# Reading a Nanobody Interface on an Arabinanase Domain

## How the starting design sits

The target is the C-terminal domain-containing protein of an extracellular endo-alpha-(1->5)-L-arabinanase from Thiorhodovibrio frisius. Enzymes of this family cut arabinan, a plant cell-wall polysaccharide. The binder is a nanobody, whose three CDR loops make the contacts. Nothing here was measured in a laboratory: structures and binding effects alike are computed predictions. Residues are numbered sequentially along each chain.

Target sequence: MRVRVHWPLAALLLLLTINVQAAENFSGQWNTIWGSGTAATNLTMTQDGNQVAGNYAYRGGAIVGVVSENVLRGSWSQTDGARGTLEFRLSPDGQSFQGRWRNGTSGPWAPDSWNGVRK

Starting binder sequence: QVKLEESGGGSVQAGGSLRLSCAASGHTLIIFQMGWFRQVPGKEREGVARINTISGATWYADSVRDRFTISQDNAKNTVYLQMNSLKLEDTAIYYCTLVGVTVGDPTKWYDVWGQGTQVTVSS

Folding the sequences together gives this model.
């Protein structure tokens, strides 16, 4: 009888610690805005090591990138044929990012930011 | 080197169906998008269908919407174009296309074109 009581508590504590560790990177679901706050899209990202892949609803969009420090640098592509590059900077608490985007691989960044808040 | 292996072309009577396949191999790219363009000799090539291989989102030219379906097998880096209710105007060379980025630099794009496969629709 006494051996049964010790087992359940230890297993529960291990599950809780695993969940806390998942919140410190780009992985998750994000409410994002661009166009000076007039346009919005959801963005889902999965980070594995330094690599990130994600998708967003607007124009069948996808992103791929690599994280160095707290900055994701990468590309976006949409099924309407538009494509470009992006940089997202994760906030210290991991709950938001500030970003920029541009068409193509060079030239001026778009004047509007692409920012996100974790859902 | 990146290779696109195309198959499924040929001749069919109007109203018939064909299924094109395109498999990507020998690459270190992260693939964003695959699809088809087509070209009638002497004319500009046109986009037919595209799929975002990360999200599964699709796009179709108006001339093929509701008759053609693009799909993917993510595990094999392969896309398929099911072409139904074929018309004489669908006769063309169909080129598989791929857009990807390098693994080491995800801002460096790489566009790949297949050698093309003939589709001939007869009455």
């Amino acid at each position: 009888m006494r051996v049964r009581v010790h087992w359940p508590l230890a297993a529960l504590l291990l599950l809780l610690t695993i969940n806390v560790q998942a919140a410190e990177n780009f992985s998750g679901q994000w409410n994002t805005i661009w166009g000076s706050g007039t346009a919005a899209t959801n963005l889902t990202m999965t980070q594995d090591g330094n690599q990130v892949a994600g998708n967003y609803a607007y124009r069948g969009g996808a992103i791929v990138g690599v994280v160095s420090e707290n900055v994701l640098r990468g590309s976006w592509s949409q099924t309407d044929g538009a494509r470009g590059t992006l940089e997202f900077r994760l906030s210290p608490d991991g709950q938001s990012f500030q970003g920029r985007w541009r068409n193509g691989t060079s030239g001026p960044w778009a004047p509007d930011s692409w920012n996100g808040v974790r859902k | 080197q990146v290779k696109l292996e195309e198959s499924g072309g040929g001749s069919v009577q109007a109203g018939g169906s064909l299924r094109l396949s395109c498999a990507a191999s020998g690459h270190t790219l992260i693939i964003f998008q695959m699809g088809w363009f087509r070209q009638v000799p002497g004319k500009e090539r046109e986009g037919v269908a595209r799929i975002n291989t990360i999200s599964g989102a699709t796009w179709y030219a108006d001339s093929v919407r509701d008759r053609f379906t693009i799909s993917q097998d993510n595990a094999k880096n392969t896309v398929y174009l099911q072409m139904n209710s074929l018309k004489l105007e669908d006769t063309a060379i169909y080129y598989c296309t791929l857009v990807g980025v390098t693994v080491g630099d995800p801002t460096k794009w790489y566009d790949v074109w297949g050698q093309g496969t003939q589709v001939t629709v007869s009455s």

The modelled nanobody lies mostly across target strands. In CDR1, Phe32 rests on a stretch of target residues that includes Ala62, Val64 and Trp76. In CDR2, the Arg50 side chain hydrogen-bonds to the backbone of target Thr79, while Ile54 meets Ala62, Ser55 meets Asn55, Ala57 meets Gly60 and Trp59 meets Thr79. In CDR3, Val101 touches target Val64, Pro106 and Thr107 share Gly74, Trp109 spans Ser75 to Thr105, and Asp111 forms a salt bridge with Arg83. This design is the first reference.

## CDR1 and CDR2 over the strands

What happens when Phe32Leu in CDR1 is combined with Asn52Ser and Ile54Leu in CDR2? The mutant ranks worse than the reference, which stays in place. Phe32 had broad contact with target residues 62 to 64 and 75 to 77; Leu32 holds none of them steadily. Leu54 loses its packing on target Ala62 and only grazes Ala53, and Ser52 shifts to light contact with Ala53 and Asn55. Leucine's smaller, non-aromatic side chain may cover less, but the three effects can't be separated.

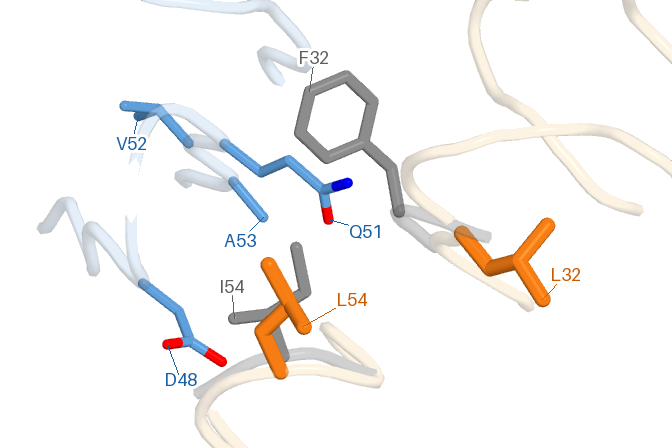
Phe32Leu and Ile54Leu, with the old side chains in gray, the new ones in orange and target residues Asp48, Gln51, Val52 and Ala53 in blue. In every panel, a dashed line is a polar contact in that particular model; only those that persist from model to model count as bonds in the text.

How does a mutant with Phe32Asp, Arg50Tyr and Trp59Leu compare? It is predicted to bind far worse, so the reference is kept. The model gives no dependable placement for the new side chains. At stake are Phe32's broad apolar contact, Arg50's hydrogen bond to the Thr79 backbone and Trp59's packing on Thr79. A negative charge probably suits the largely apolar Phe32 site poorly, though the blame may be shared.

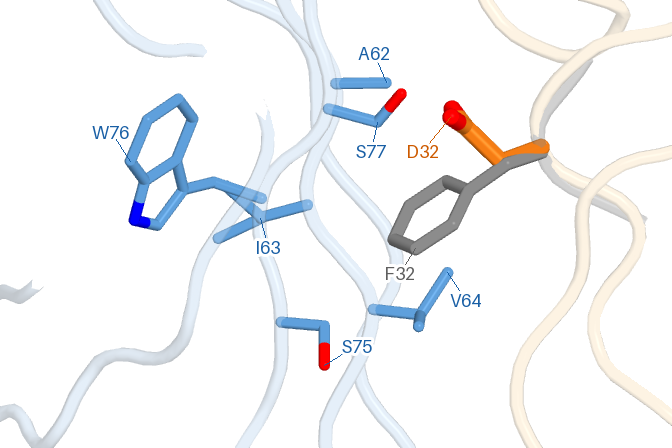
Phe32Asp beside target residues Ala62, Ile63, Val64, Ser75, Trp76 and Ser77.

Does Ala57Gly, a single substitution in CDR2, change the ranking? The mutant performs about the same in silico, and the reference is retained. Ala57 packs on target Gly60, a contact that Gly57 doesn't keep, while the unchanged Ile54 picks up packing on Ala53. Losing one methyl group is a small change, and the gain nearby may offset it.

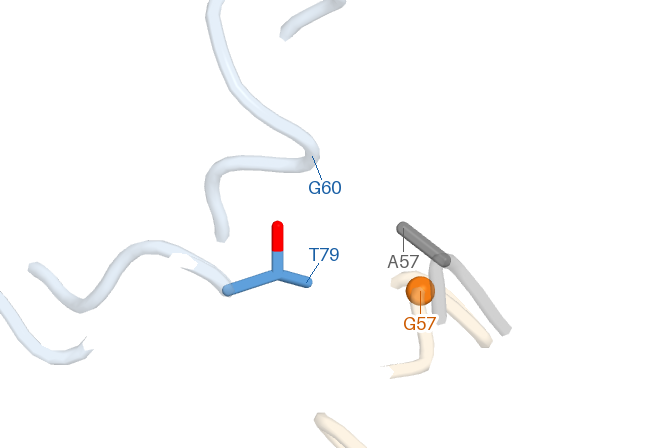
Ala57Gly beside target residues Gly60 and Thr79.

## CDR3 and its neighbors

What if CDR3 takes Pro106Tyr and Trp109Tyr, with Thr58Met in CDR2? This mutant underperforms the reference in silico and is set aside. Pro106 had packed on target Gly65, Val66 and Gly74, with its own backbone hydrogen-bonded to Ser75. Trp109 had hydrogen-bonded to Ser75 and packed along Arg83, Gly84, Gly104 and Thr105. None of the replacements is placed reliably. The bulkier tyrosine may fit badly at 106, but the combination hides which change matters.

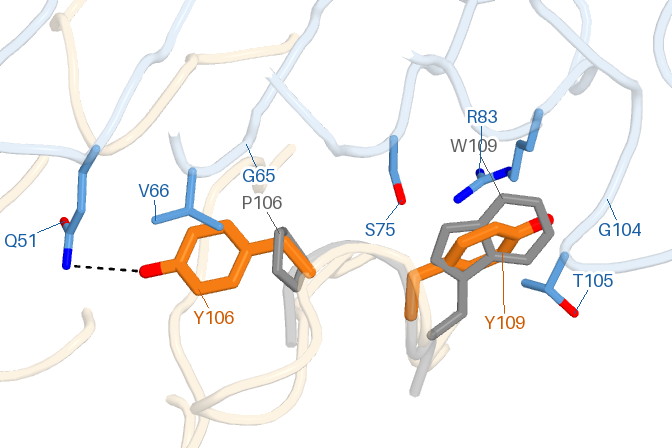
Pro106Tyr and Trp109Tyr beside target residues Gln51, Gly65, Val66, Ser75, Arg83, Gly104 and Thr105.

How does the reference compare with a mutant carrying Ile54Pro, Thr58Pro and Trp109Gln? The mutant ranks far worse, and none of its substitutions is carried forward. Ile54's contact with target Ala62 and Trp109's wide contact around Ser75 and Arg83 are both put at risk, and the new side chains have no trustworthy position. Glutamine lacks tryptophan's aromatic surface, and two prolines may stiffen CDR2; either could contribute.

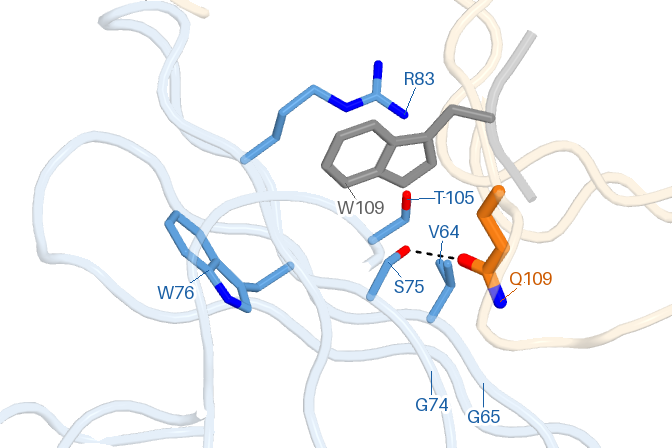
Trp109Gln beside target residues Val64, Gly65, Gly74, Ser75, Trp76, Arg83 and Thr105.

What do Phe32Arg and Gln33Ala in CDR1 do alongside Thr102Pro in CDR3? Binding is predicted to be far worse, leaving the reference unchanged. Gln33 made only light contact with target Gln78, and Thr102 had no steady contact, so Phe32 had the most to lose. Arginine puts a positive charge where an aromatic ring met mainly apolar residues, a plausible but unisolated cause. The mutant's side chains can't be placed with confidence.

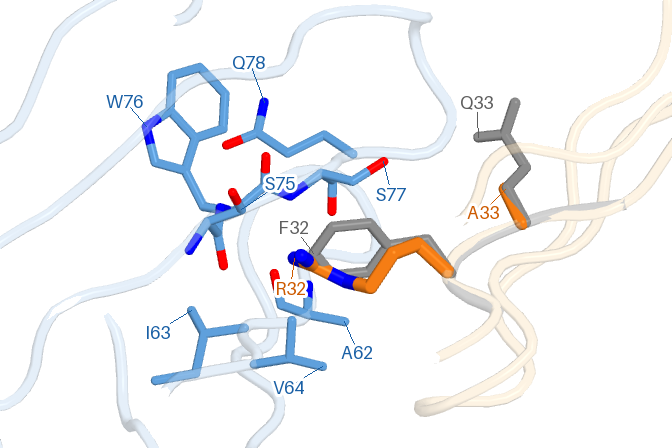
Phe32Arg and Gln33Ala beside target residues Ala62, Ile63, Val64, Ser75, Trp76, Ser77 and Gln78.

Can the interface accept Phe32Ile together with Thr107Glu and Asp111Ser in CDR3? In silico, the mutant underperforms the reference by a large margin and is dropped. Thr107 had packed on target Gly74 and Thr85, and Asp111 had paired with Arg83. Serine has no charge, so it can't replace that salt bridge, which may explain part of the loss. No new contact is modelled securely, and the role of Ile32 remains open.

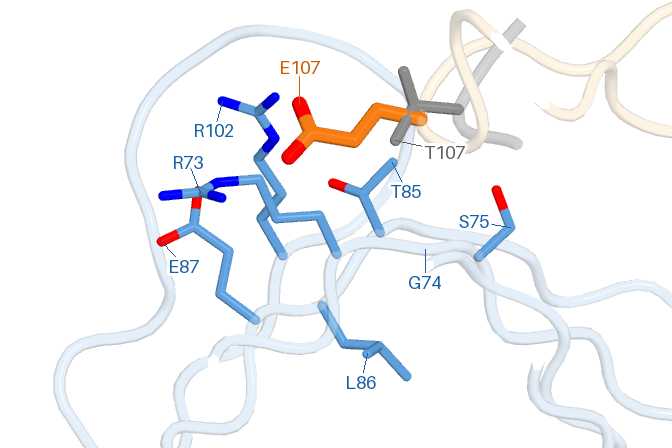
Thr107Glu beside target residues Arg73, Gly74, Ser75, Thr85, Leu86, Glu87 and Arg102.

## The three loops together

What is the combined effect of Phe32Ile in CDR1, Ala57Gly in CDR2 and Trp109Phe in CDR3? The mutant outperforms the reference in silico and replaces it, so all three substitutions are carried forward. Ile32 keeps only the packing on target Val64, and Gly57 lightly touches Thr79. Phe109 gives up the hydrogen bond to Ser75 yet still packs on Ser75, Arg83, Gly84 and Thr105, perhaps because it remains aromatic. Elsewhere, the Ser55 side chain now hydrogen-bonds to the Gly60 backbone, and Val103 packs on Gln51. The gain belongs to the set, not to any one member.

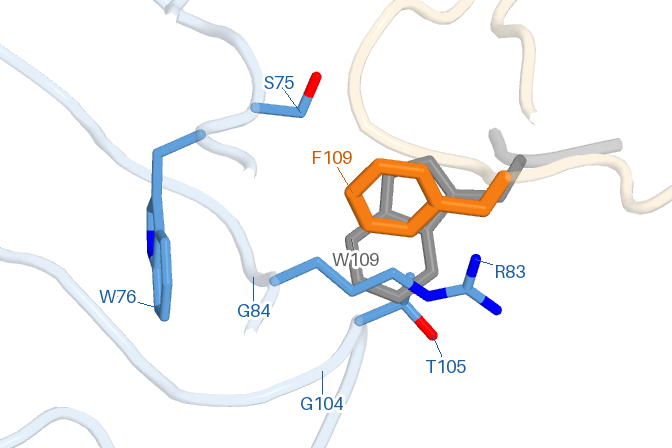
Trp109Phe beside target residues Ser75, Trp76, Arg83, Gly84, Gly104 and Thr105.

Starting from this new reference, what do Gln33Tyr, Ile54Asp and Val103Ser do? The mutant ranks about level, and the reference stands. Tyr33 gains packing and hydrogen bonds around target Ser77, Gln78 and Thr79, and Asp54 swaps apolar contact with Ala62 and Val64 for a hydrogen bond to Asn55. Against that, Ser103 loses firm packing on Gln51, Asn52 loses its bond to Ser77, and Ser55 loses its bond to the Gly60 backbone. Gains and losses seem to balance.

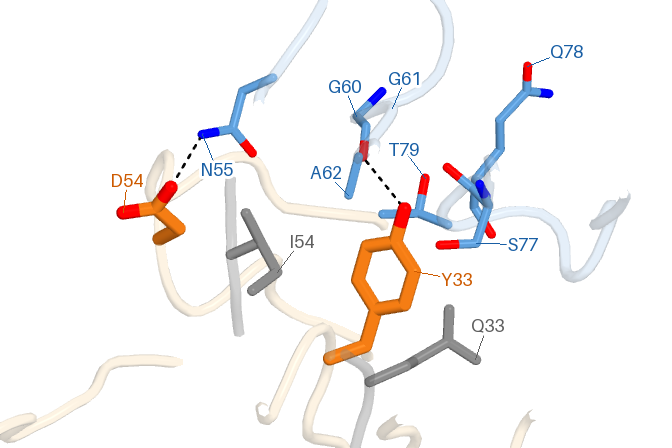
Gln33Tyr and Ile54Asp beside target residues Asn55, Gly60, Gly61, Ala62, Ser77, Gln78 and Thr79.

How do Asn52Gln and Ile54Leu in CDR2 fare with Phe109Pro in CDR3? They are predicted to bind far worse as a set, so the reference is kept. Asn52 had hydrogen-bonded to target Ser77, Ile54 had packed on Ala62 and Val64, and Phe109 had covered Ser75, Arg83, Gly84 and Thr105. The replacements lack a believable pose. Proline has no aromatic ring, a likely handicap at 109, though the other two changes may also count.

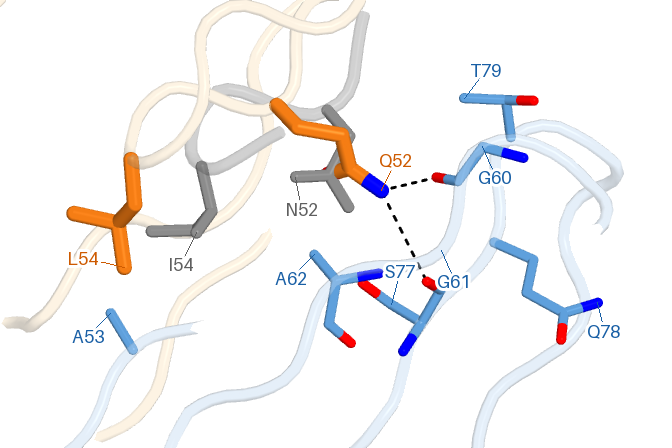
Asn52Gln and Ile54Leu beside target residues Ala53, Gly60, Gly61, Ala62, Ser77, Gln78 and Thr79.

## The salt bridge and CDR2

What follows from Asp111Trp alone, at the CDR3 residue paired with target Arg83? The mutant ranks far worse, and the reference keeps Asp111. Tryptophan is large and uncharged, so it can't form the salt bridge; that loss is the likeliest reason. The model doesn't settle on where Trp111 goes.

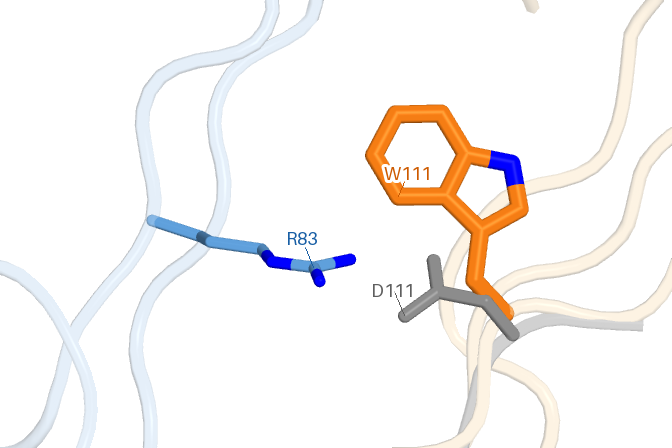
Asp111Trp beside target residue Arg83.

Would Asn52Thr, Ser55Tyr and Phe109Asp work together? In silico, this mutant falls far below the reference and is discarded. The substitutions affect Asn52's hydrogen bond to target Ser77, Ser55's contacts with Asn55 and the Gly60 backbone, and Phe109's packing near Arg83. No replacement is positioned convincingly. Aspartate offers charge but no aromatic surface at 109, which may hurt, but the trio can't be untangled.

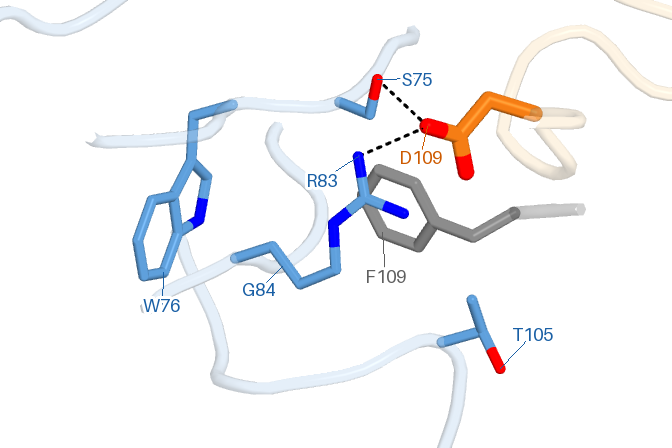
Phe109Asp beside target residues Ser75, Trp76, Arg83, Gly84 and Thr105.

What does Ser55Asp do by itself in CDR2? It is predicted to bind far worse, so Ser55 remains in the reference. Serine packs on target Asn55 and its side chain hydrogen-bonds to the Gly60 backbone. Aspartate is larger and negatively charged, and probably can't take over that role; its own position is uncertain.

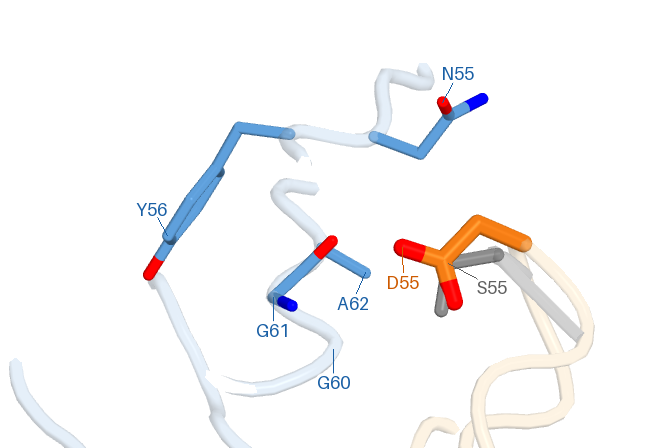
Ser55Asp beside target residues Asn55, Tyr56, Gly60, Gly61 and Ala62.

How does a mutant with Gly57Pro, Lys108Gln and Asp111Gly rank? It ranks far worse, and the reference is unchanged. Gly57 and Lys108 had only light contact with target Thr79 and Thr105, whereas Asp111 held the salt bridge with Arg83. Glycine has no side chain to supply that charge, a probable contributor, although the other changes aren't ruled out. The new residues are not reliably located.

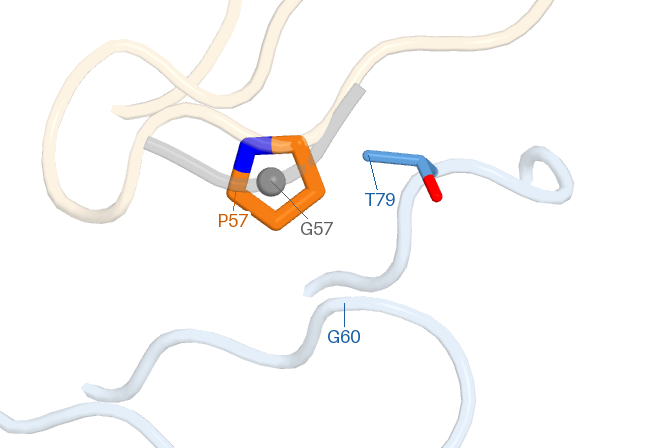
Gly57Pro beside target residues Gly60 and Thr79.

## CDR1 and the start of CDR3

Can the small polar side chain of Ile32Ser serve in CDR1? The mutant underperforms by a large margin in silico, and Ile32 stays. Ser32 only brushes target Ala62 and Ser77 instead of packing on Val64. Ile30 and Val101 move onto Val64, but the hydrogen bonds from Arg50, Asn52 and Ser55 to the target disappear. Serine's polarity and small size probably suit this apolar spot poorly.

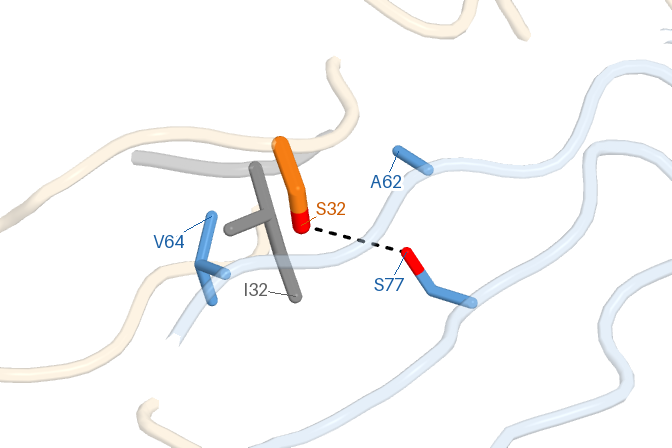
Ile32Ser beside target residues Ala62, Val64 and Ser77.

What does Val99Gln bring to the start of CDR3? Its predicted binding is far worse, so the reference keeps Val99. Gln99 gains a hydrogen bond to target Ser77, where valine had only lightly touched Arg83. Yet Arg50 loses its bond to the Thr79 backbone, Asn52 its bond to Ser77, and Val103 its packing on Gln51. The larger, polar glutamine may disturb its surroundings.

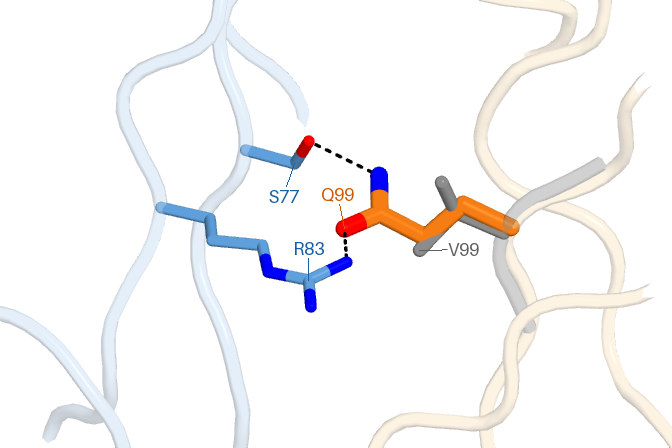
Val99Gln beside target residues Ser77 and Arg83.

And what of Gln33Glu, a single substitution that adds a negative charge to CDR1? The mutant ranks better than the reference and takes its place, carrying Glu33 forward. Glu33 itself has no steady target contact. Elsewhere, Ile30 packs on target Val64 and Asp105 forms a salt bridge with Arg73, while Trp59 and Val103 lose their packing. The new salt bridge may help, but the contacts don't show how residue 33 brings it about.

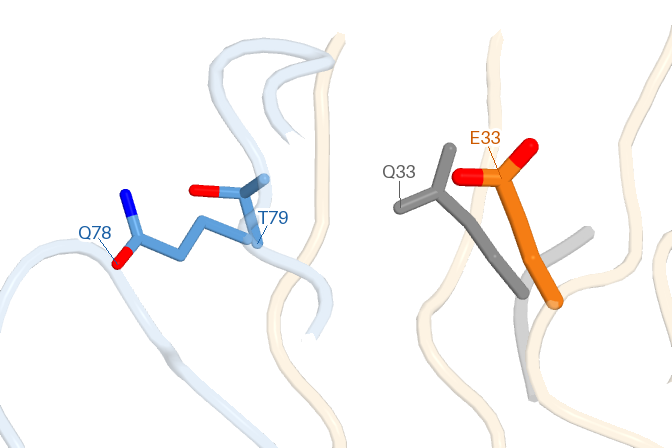
Gln33Glu beside target residues Gln78 and Thr79.

## What this target wants from a binder

The last reference is the overall best. It carries Phe32Ile, Gln33Glu, Ala57Gly and Trp109Phe, and is predicted to bind far better than the starting design, with moderate confidence in its interface.

Final binder sequence: QVKLEESGGGSVQAGGSLRLSCAASGHTLIIIEMGWFRQVPGKEREGVARINTISGGTWYADSVRDRFTISQDNAKNTVYLQMNSLKLEDTAIYYCTLVGVTVGDPTKFYDVWGQGTQVTVSS

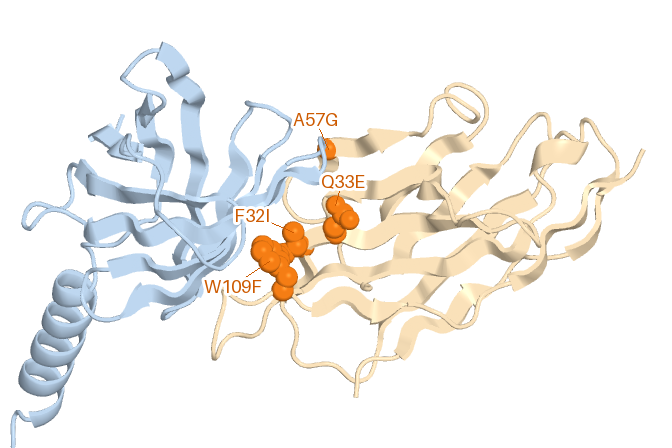
The whole final complex, with the target in pale blue, the binder in pale orange and the side chains that differ from the start as orange spheres.

The predictions favor an apolar side chain at binder position 32, facing target Val64. Isoleucine is in the best design, and serine alone is far worse; aspartate and arginine also fail, but only in combinations. At position 33, glutamate is favored, for reasons the contacts leave unclear.

In CDR2, the clearest advice is to keep the small, neutral Ser55 near the Gly60 backbone and avoid aspartate there. Arg50 and Asn52 are worth keeping for their hydrogen bonds, although their replacements were tried only in company. Position 54 is less settled: isoleucine stays, yet aspartate appears in a mutant that ranks level. Glycine at 57 is tolerated.

In CDR3, Asp111 should keep its negative charge opposite target Arg83, since tryptophan alone is far worse. Val99 is best left apolar. An aromatic residue at 109 seems useful, with phenylalanine in the best design, but tyrosine appears in a losing combination, so aromaticity alone is no guarantee. Pro106 and Thr107 keep useful packing around Gly74, and their replacements, again tested only in groups, give no reason to change them.